The target is an HPr family phosphocarrier protein from Planctomycetota.

Target sequence: MTADTLRQTVTITNPQGFHMRPMAAFVEAARLFPGCTVTVTRSGMVPVDGKSMLSLMGLVAVQGAEVLLEVSGPGAGEALSALVHVFHRNFDEE

Starting binder sequence: MLLIKEFLAKNKKIHTLIARDMREFYKEGPSEKEVKRIMSMIIFELAYLVAESNGWSEKEYQEYRNEVKNNREEYIKMFRELVEEEMKKLLAQ

Computed backbone of the complex, before any changes:
Amino acid sequence: MTADTLRQTVTITNPQGFHMRPMAAFVEAARLFPGCTVTVTRSGMVPVDGKSMLSLMGLVAVQGAEVLLEVSGPGAGEALSALVHVFHRNFDEE
Amino acid sequence: MLLIKEFLAKNKKIHTLIARDMREFYKEGPSEKEVKRIMSMIIFELAYLVAESNGWSEKEYQEYRNEVKNNREEYIKMFRELVEEEMKKLLAQ
């Protein structure tokens, strides 16, 4: 297993921030990839477990915040794509 | 049910964080189904934390998790009451 970590930064554009509805969708999507490690990092903070609602609540990622998604493990490319899509789908107000 | 209630009483930061985020979620006008789904996700994470804080074996944790699963609606009702009580405290400040 190659240990490469895929990374992508996402900006929170929703006025409500990374709130419970998109947060639950994110956790559910991340849990579809049980072999992957998913972490979410806000600048200047310790990375948190992307498969935990309680961990994600601690980010307090408001509108304008940038979060770094890091995914490693089998199928990391598909997992990262799905997670990024959660942000686009849940923050698409148009 | 008492174990989750006691855990939240001892871990006020976690209880407050849940209540703050749930208050914002309520403002979005979620369906009852959505509320229960999200509460259920949080309850199962709390069950894990209860087991961890008590130093339980994997078997003991799985038995507790099954207790929560088999009584999900009762746990959701209790948890909702706890969260809404904490929400009232936040509004009073």

All structures here are computed, and so is every verdict on whether a change strengthens, weakens or maintains binding; nothing is measured.

## Candidate 1

What happens when the starting binder takes E to S at position 34, E to S at 45 and L to Q at 49? Binder E34 forms a salt bridge with target R21, and L49 grazes target L54. Binder E45 pairs with target R31, hydrogen-bonds to S52 and the backbone of M53 and L54, and packs against that stretch.

Prediction: The set is very harmful. The binder docks differently, with S34 making no lasting contact and S45 and Q49 only brushing the target. Serine probably lacks the reach and charge to replace either glutamate.

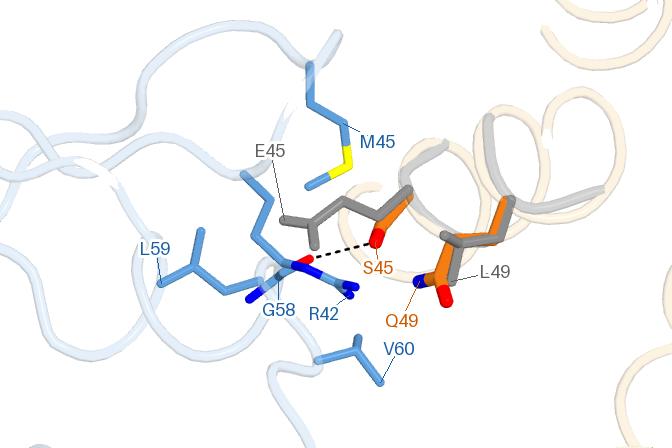
Overlay of E to S at 45 and L to Q at 49 near target R42, M45 and V60, with old side chains gray, new ones orange and target residues blue. The close-ups each come from a single predicted structure, whose polar contacts are dashed; the discussion ignores those that don't recur across predictions.

## Candidate 2

How does the starting design, still the current lead, respond to E to M at position 34, I to R at 38 and L to N at 46? Binder E34 pairs with target R21, I38 rests on target M20 and A24, and L46 skims target L54.

Prediction: This candidate underperforms badly in silico, yielding no reliable complex. Losing an acid while placing a positive charge on a nonpolar patch near target R21 may be responsible.

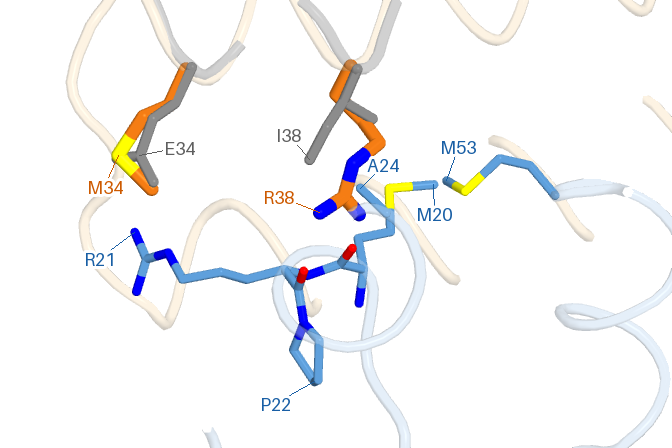
Overlay of I to R at 38 and E to M at 34 near target M20, R21 and A24.

## Candidate 3

What follows from F to L at position 25, R to K at 37 and I to V at 42? These binder residues meet target M20, E28 and M57, respectively.

Prediction: The candidate underperforms in silico. L25 and K37 keep their partners, but V42 only grazes the target. Binder I38 loses target A24, while binder E34 gains packing against target R21. Smaller side chains plausibly loosen the hydrophobic fit.

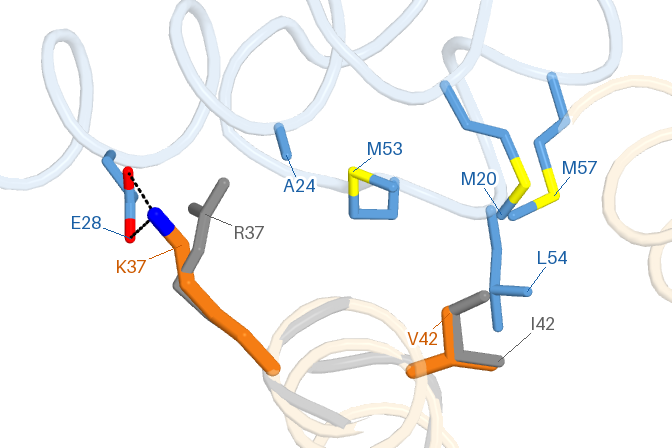
I to V at 42 and R to K at 37, with target E28, M53, L54 and M57.

## Candidate 4

What comes of R to Y at position 20, R to K at 37 and L to P at 49? Binder R20 has no regular partner, R37 pairs with target E28, and L49 lightly touches target L54.

Prediction: Together they are very harmful, and no dependable binding arrangement emerges. Lysine keeps the salt bridge in candidate 3, so helix-breaking proline is a likelier culprit.

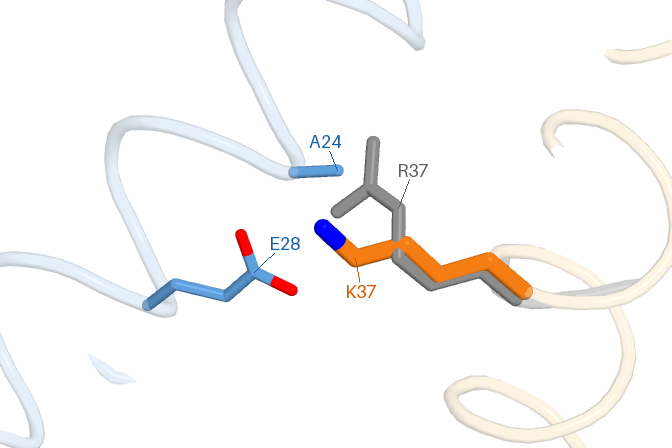
Overlay of R to K at 37 beside target A24 and E28.

## Candidate 5

How do F to A at position 25, E to R at 28 and E to D at 34 fare? Binder F25 covers target M20. Binder E28 touches target Q16, hydrogen-bonds to target H19 and, like binder E34, pairs with target R21.

Prediction: The candidate falls far short in silico, with its placement uncertain. The new arginine may repel target R21, and alanine would leave target M20 less covered.

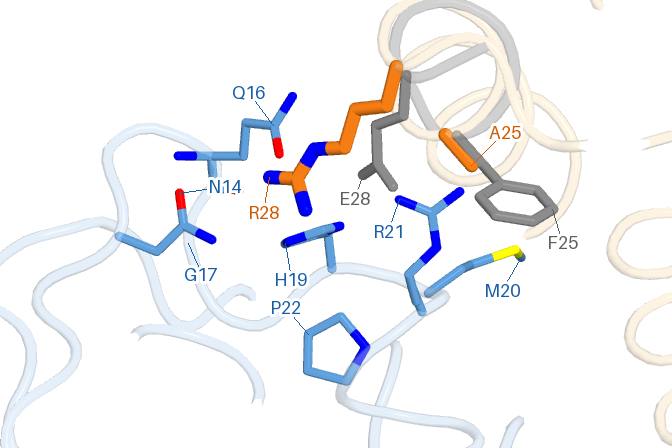
Overlay of E to R at 28 and F to A at 25 near target H19, M20 and R21.

## Candidate 6

What is the effect of D to Y at position 21, M to F at 22 and E to W at 86? Binder D21 and M22 both lie against target M20, while E86 has no stable target contact.

Prediction: The set is helpful and becomes the current lead. Y21 packs against target M23 and M57 and hydrogen-bonds to the M57 backbone, F22 stays on target M20, and W86 remains unengaged. Binder I42 loses target M57. Aromatic rings probably suit this methionine-rich surface, although no substitution is tested alone.

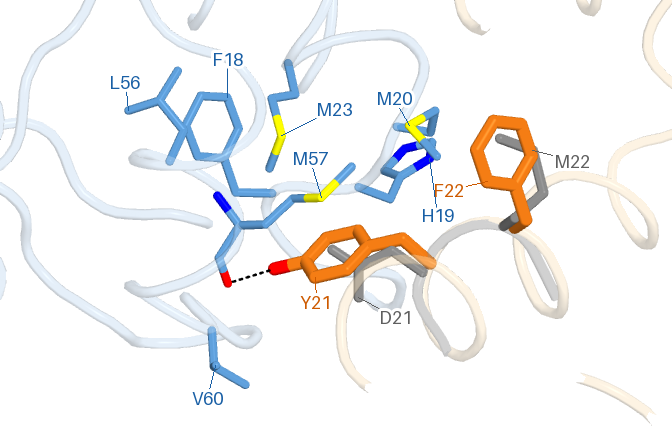
D to Y at 21 and M to F at 22, with target M20, M23 and M57.

## Candidate 7

With Y21, F22 and W86 carried forward, what do I to F at position 18, E to M at 28 and E to G at 45 do? Binder I18 touches target L54, E28 engages target H19 and R21, and E45 holds target R31 and S52 through L54.

Prediction: They are highly harmful, leaving no credible docking. Neither methionine nor glycine can form a salt bridge, and glycine may also weaken the helix.

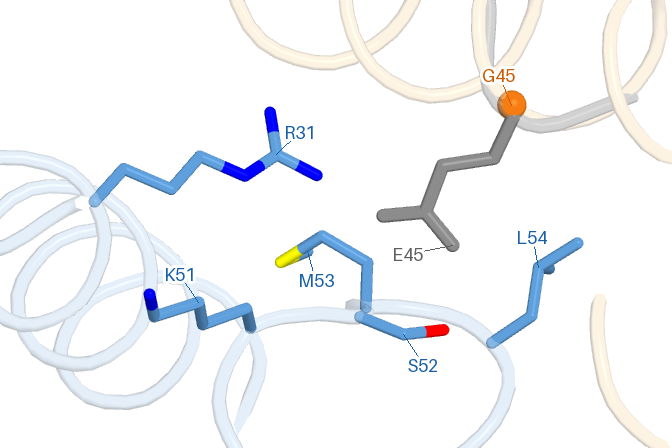
Overlay of E to G at 45 near target R31, S52, M53 and L54.

## Candidate 8

Where do E to V at position 28, E to D at 34 and E to A at 45 take the design? The first two binder glutamates pair with target R21, the last with target R31.

Prediction: The candidate underperforms severely in silico, and its position on the target is unresolved. Valine and alanine offer neither charge nor side-chain hydrogen bonds, which likely matters more than shortening the acid at 34.

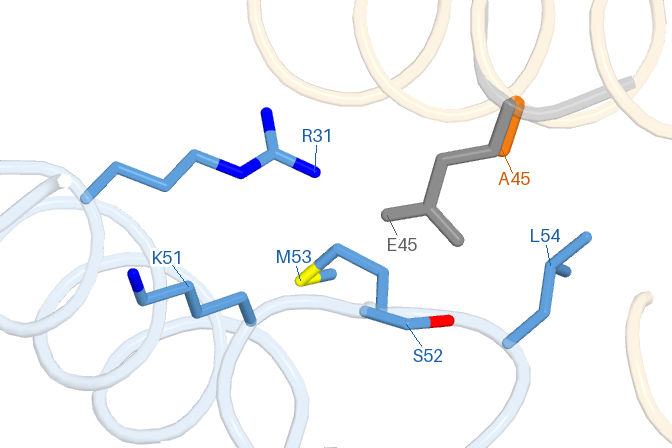
Overlay of E to A at 45 facing target R31 and S52.

## Candidate 9

What results from Y to L at position 21, F to L at 25 and E to R at 45? Binder Y21 contacts target M23 and M57, F25 contacts target M20, and E45 pairs with target R31.

Prediction: Great harm is expected, with no trustworthy complex. Arginine would confront target R31 with a like charge, and leucine cannot make tyrosine's hydrogen bond.

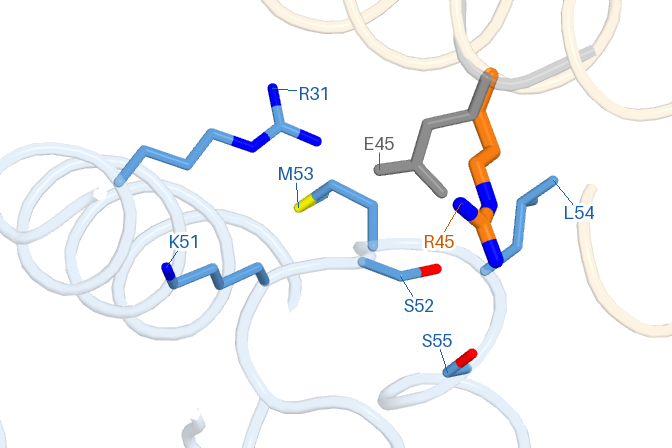
Overlay of E to R at 45 near target R31, K51 and S52.

## Candidate 10

How does the current lead take L to I at position 17, F to V at 25 and L to P at 46? The original side chains rest on target M57, M20 and L54, respectively.

Prediction: It underperforms by a wide margin in silico, without a settled binding mode. Proline probably distorts the helix beside binder E45, and the beta-branched isoleucine and valine are also less suited to helices than leucine.

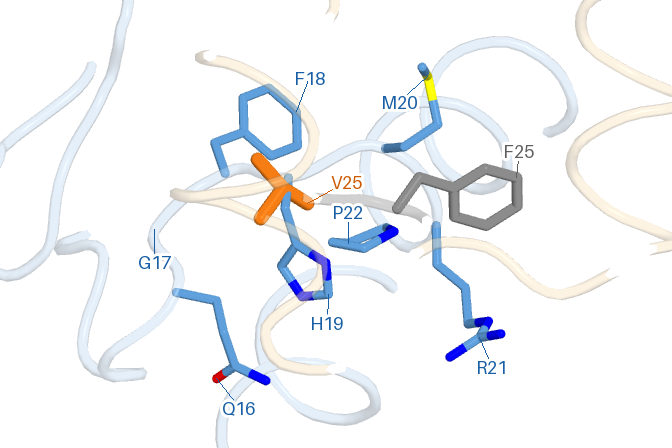
Overlay of F to V at 25 near target H19, M20 and R21.

## Candidate 11

What about L to V at position 17, F to L at 22 and I to M at 38? Binder L17 meets target M57, F22 meets target M20, and I38 meets target M20 and A24.

Prediction: These substitutions are very harmful, and the docking becomes uncertain. No contacts are available to explain why, but all three stay hydrophobic, suggesting that size and shape matter too.

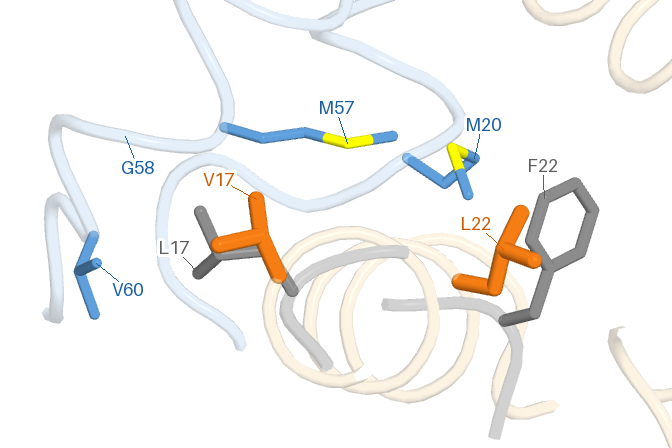
Overlay of L to V at 17 and F to L at 22 near target M20 and M57.

## Candidate 12

How do L to Y at position 17, I to V at 38 and E to A at 45 compare with the current lead? Binder L17 touches target M57, I38 touches target M20 and A24, and E45 bonds to target R31 and S52 through L54.

Prediction: The candidate lags far behind in silico and finds no convincing placement. As in candidate 8, losing the polar network at 45 is a plausible cause.

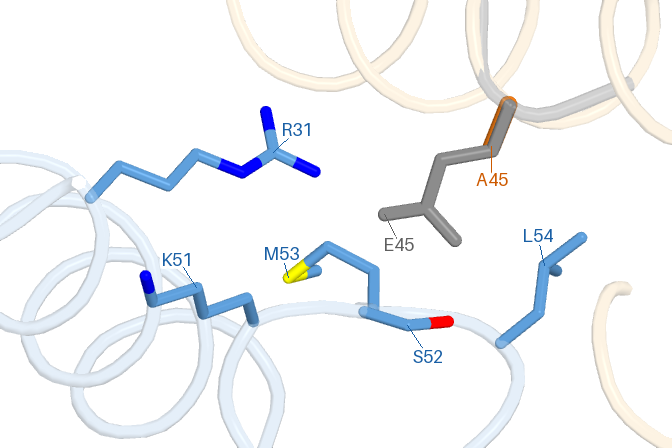
Overlay of E to A at 45 beside target R31, M53 and L54.

## Candidate 13

What happens with E to N at position 34, E to Q at 45 and L to V at 46? Binder E34 and E45 pair with target R21 and R31, respectively, and L46 sits against target L54.

Prediction: The combination is strongly harmful. The binder repositions: N34 has no lasting partner, Q45 hydrogen-bonds to the backbone of target F18 and touches target M20 and M57, and V46 meets target M57. Glutamine nearly matches glutamate in shape, so charge may help fix the original orientation.

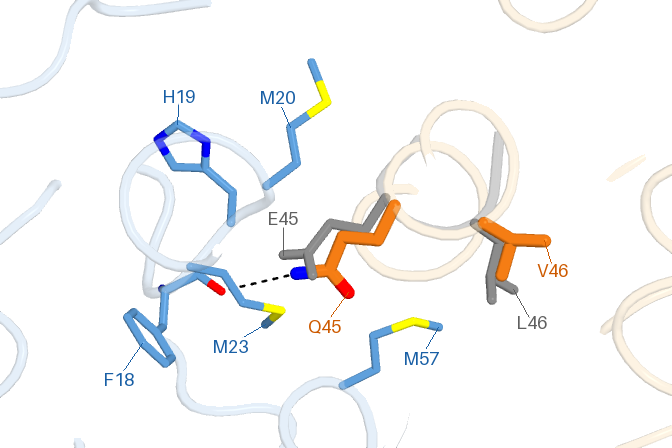
Overlay of E to Q at 45 and L to V at 46 near target F18, M20 and M57.

## Candidate 14

What do F to L at position 22, E to Q at 28 and E to A at 45 bring? Binder F22 lies on target M20, E28 engages target H19 and R21, and E45 pairs with target R31.

Prediction: Heavy underperformance follows in silico, with no reliable structure for the pair. Glutamine could still hydrogen-bond, but removing the charges at both 28 and 45 is probably costly.

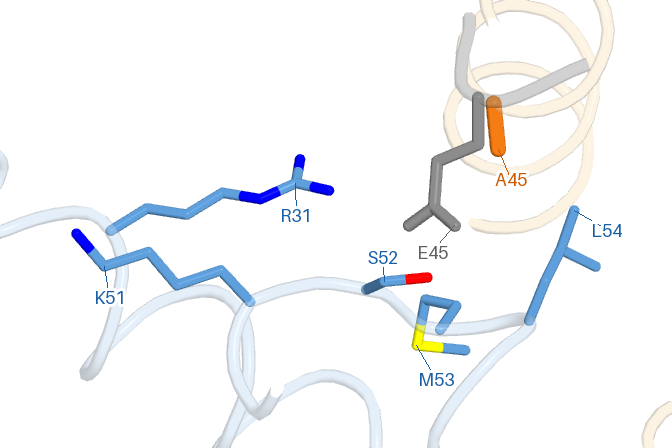
Overlay of E to A at 45 with target R31, K51 and S52.

## Candidate 15

How does the design fare with I to V at position 18, E to A at 28 and I to K at 38? Binder I18 contacts target L54, E28 contacts target H19 and R21, and I38 contacts target M20 and A24.

Prediction: The set is very harmful, leaving the binder's location in doubt. Like arginine in candidate 2, lysine at 38 may be a poor match for a nonpolar patch, and alanine gives up the bonds at 28.

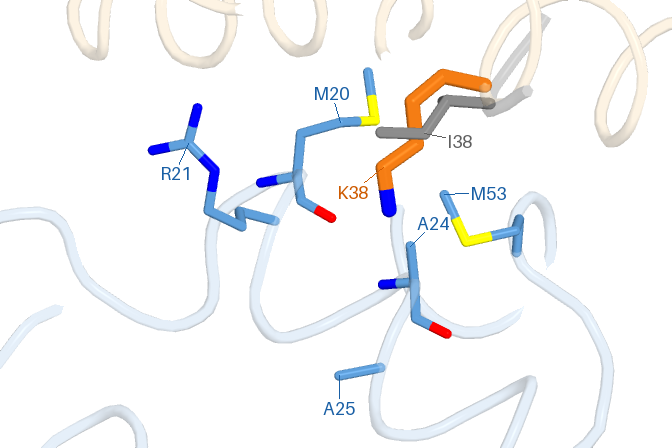
Overlay of I to K at 38 near target M20, R21 and A24.

## Candidate 16

What follows from L to K at position 17, F to N at 22 and E to P at 45? Binder L17 covers target M57, F22 covers target M20, and E45 bonds to target R31 and S52 through L54.

Prediction: The candidate underperforms drastically in silico. In a changed orientation, K17 skims target G58, N22 has no consistent contact, and P45 lies against target M20, M23 and M57. Losing hydrophobic packing and polar bonds together likely dislodges the binder.

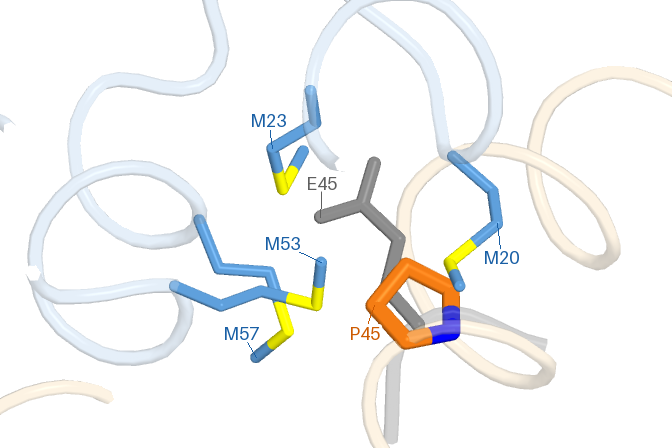
Overlay of E to P at 45 near target M20, M23 and M57.

## Candidate 17

What is the outcome of E to D at position 28, E to D at 34 and I to A at 42? Both binder glutamates pair with target R21, E28 also hydrogen-bonds to target H19, and I42 now rests on target L54.

Prediction: The substitutions do substantial harm. D34 keeps its salt bridge, but D28 only brushes target Q16, and A42 hardly reaches target L54 and M57. Binder Y21 loses its hydrogen bond, and binder F25 leaves target M20. Position 28 appears to need length as well as charge, though the smaller residue at 42 may share the blame.

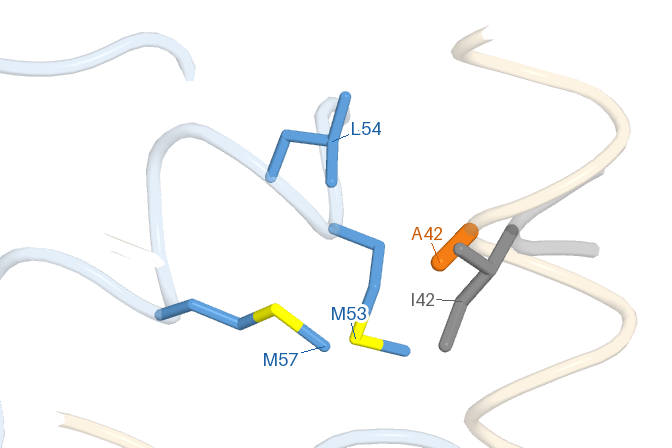
I to A at 42, with target M53, L54 and M57.

## Candidate 18

What comes of H to M at position 15, L to M at 17 and R to L at 72? Binder L17 packs against target M57, while H15 and R72 have no regular target partners.

Prediction: This candidate outperforms the current lead in silico and replaces it. M17 stays on target M57, and M15 and L72 remain unengaged. The contacts do not explain the gain; flexible methionine may fit better, or the other substitutions may help indirectly.

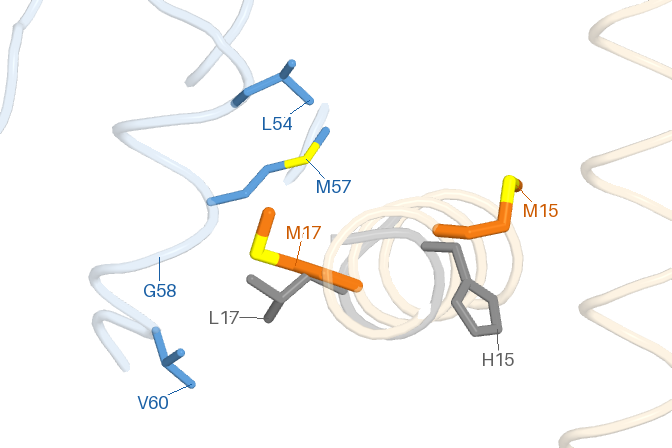
L to M at 17 and H to M at 15, with target L54, M57 and V60.

## What this target wants

Candidate 18, which carries the substitutions from candidate 6, is the best design overall. It far outperforms the starting binder in silico, and its interface is predicted with confidence.

Final sequence: MLLIKEFLAKNKKIMTMIARYFREFYKEGPSEKEVKRIMSMIIFELAYLVAESNGWSEKEYQEYRNEVKNNLEEYIKMFRELVEEWMKKLLAQ

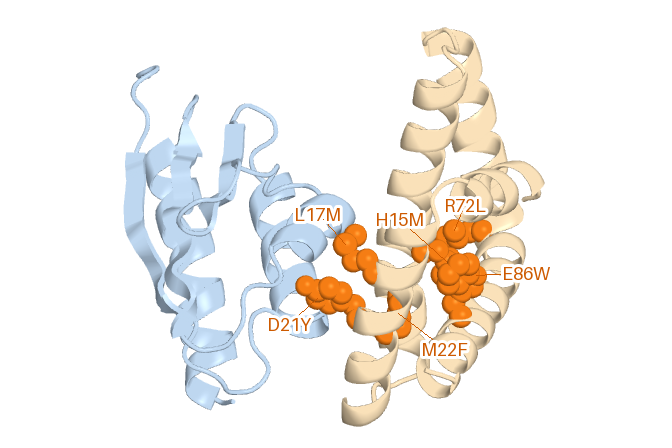
The final complex, with the target pale blue, the binder pale orange and side chains that differ from the start as orange spheres.

The predictions favor well-fitted hydrophobic side chains over the target's methionine-rich face. Binder M17 and Y21 cover target M57, with the tyrosine adding a backbone hydrogen bond and contact with target M23. Binder F22, F25 and I38 gather around target M20. Binder M41 spans target A24, V27, E28 and M53, I42 meets target M53, and I18 and L46 meet target L54.

Around this patch, they favor complementary charges: glutamate at binder 45 for target R31, S52 and the M53 and L54 backbone, and glutamate at binder 28 for target H19 and R21. An acid at binder 34 also pairs with target R21, and a basic residue at binder 37 pairs with target E28.

Because substitutions always come in groups, individual effects remain inferences. The predictions argue against replacing binder E28 or E45, shrinking the hydrophobic contact residues, putting positive charge at 38, and placing proline in the interface helices.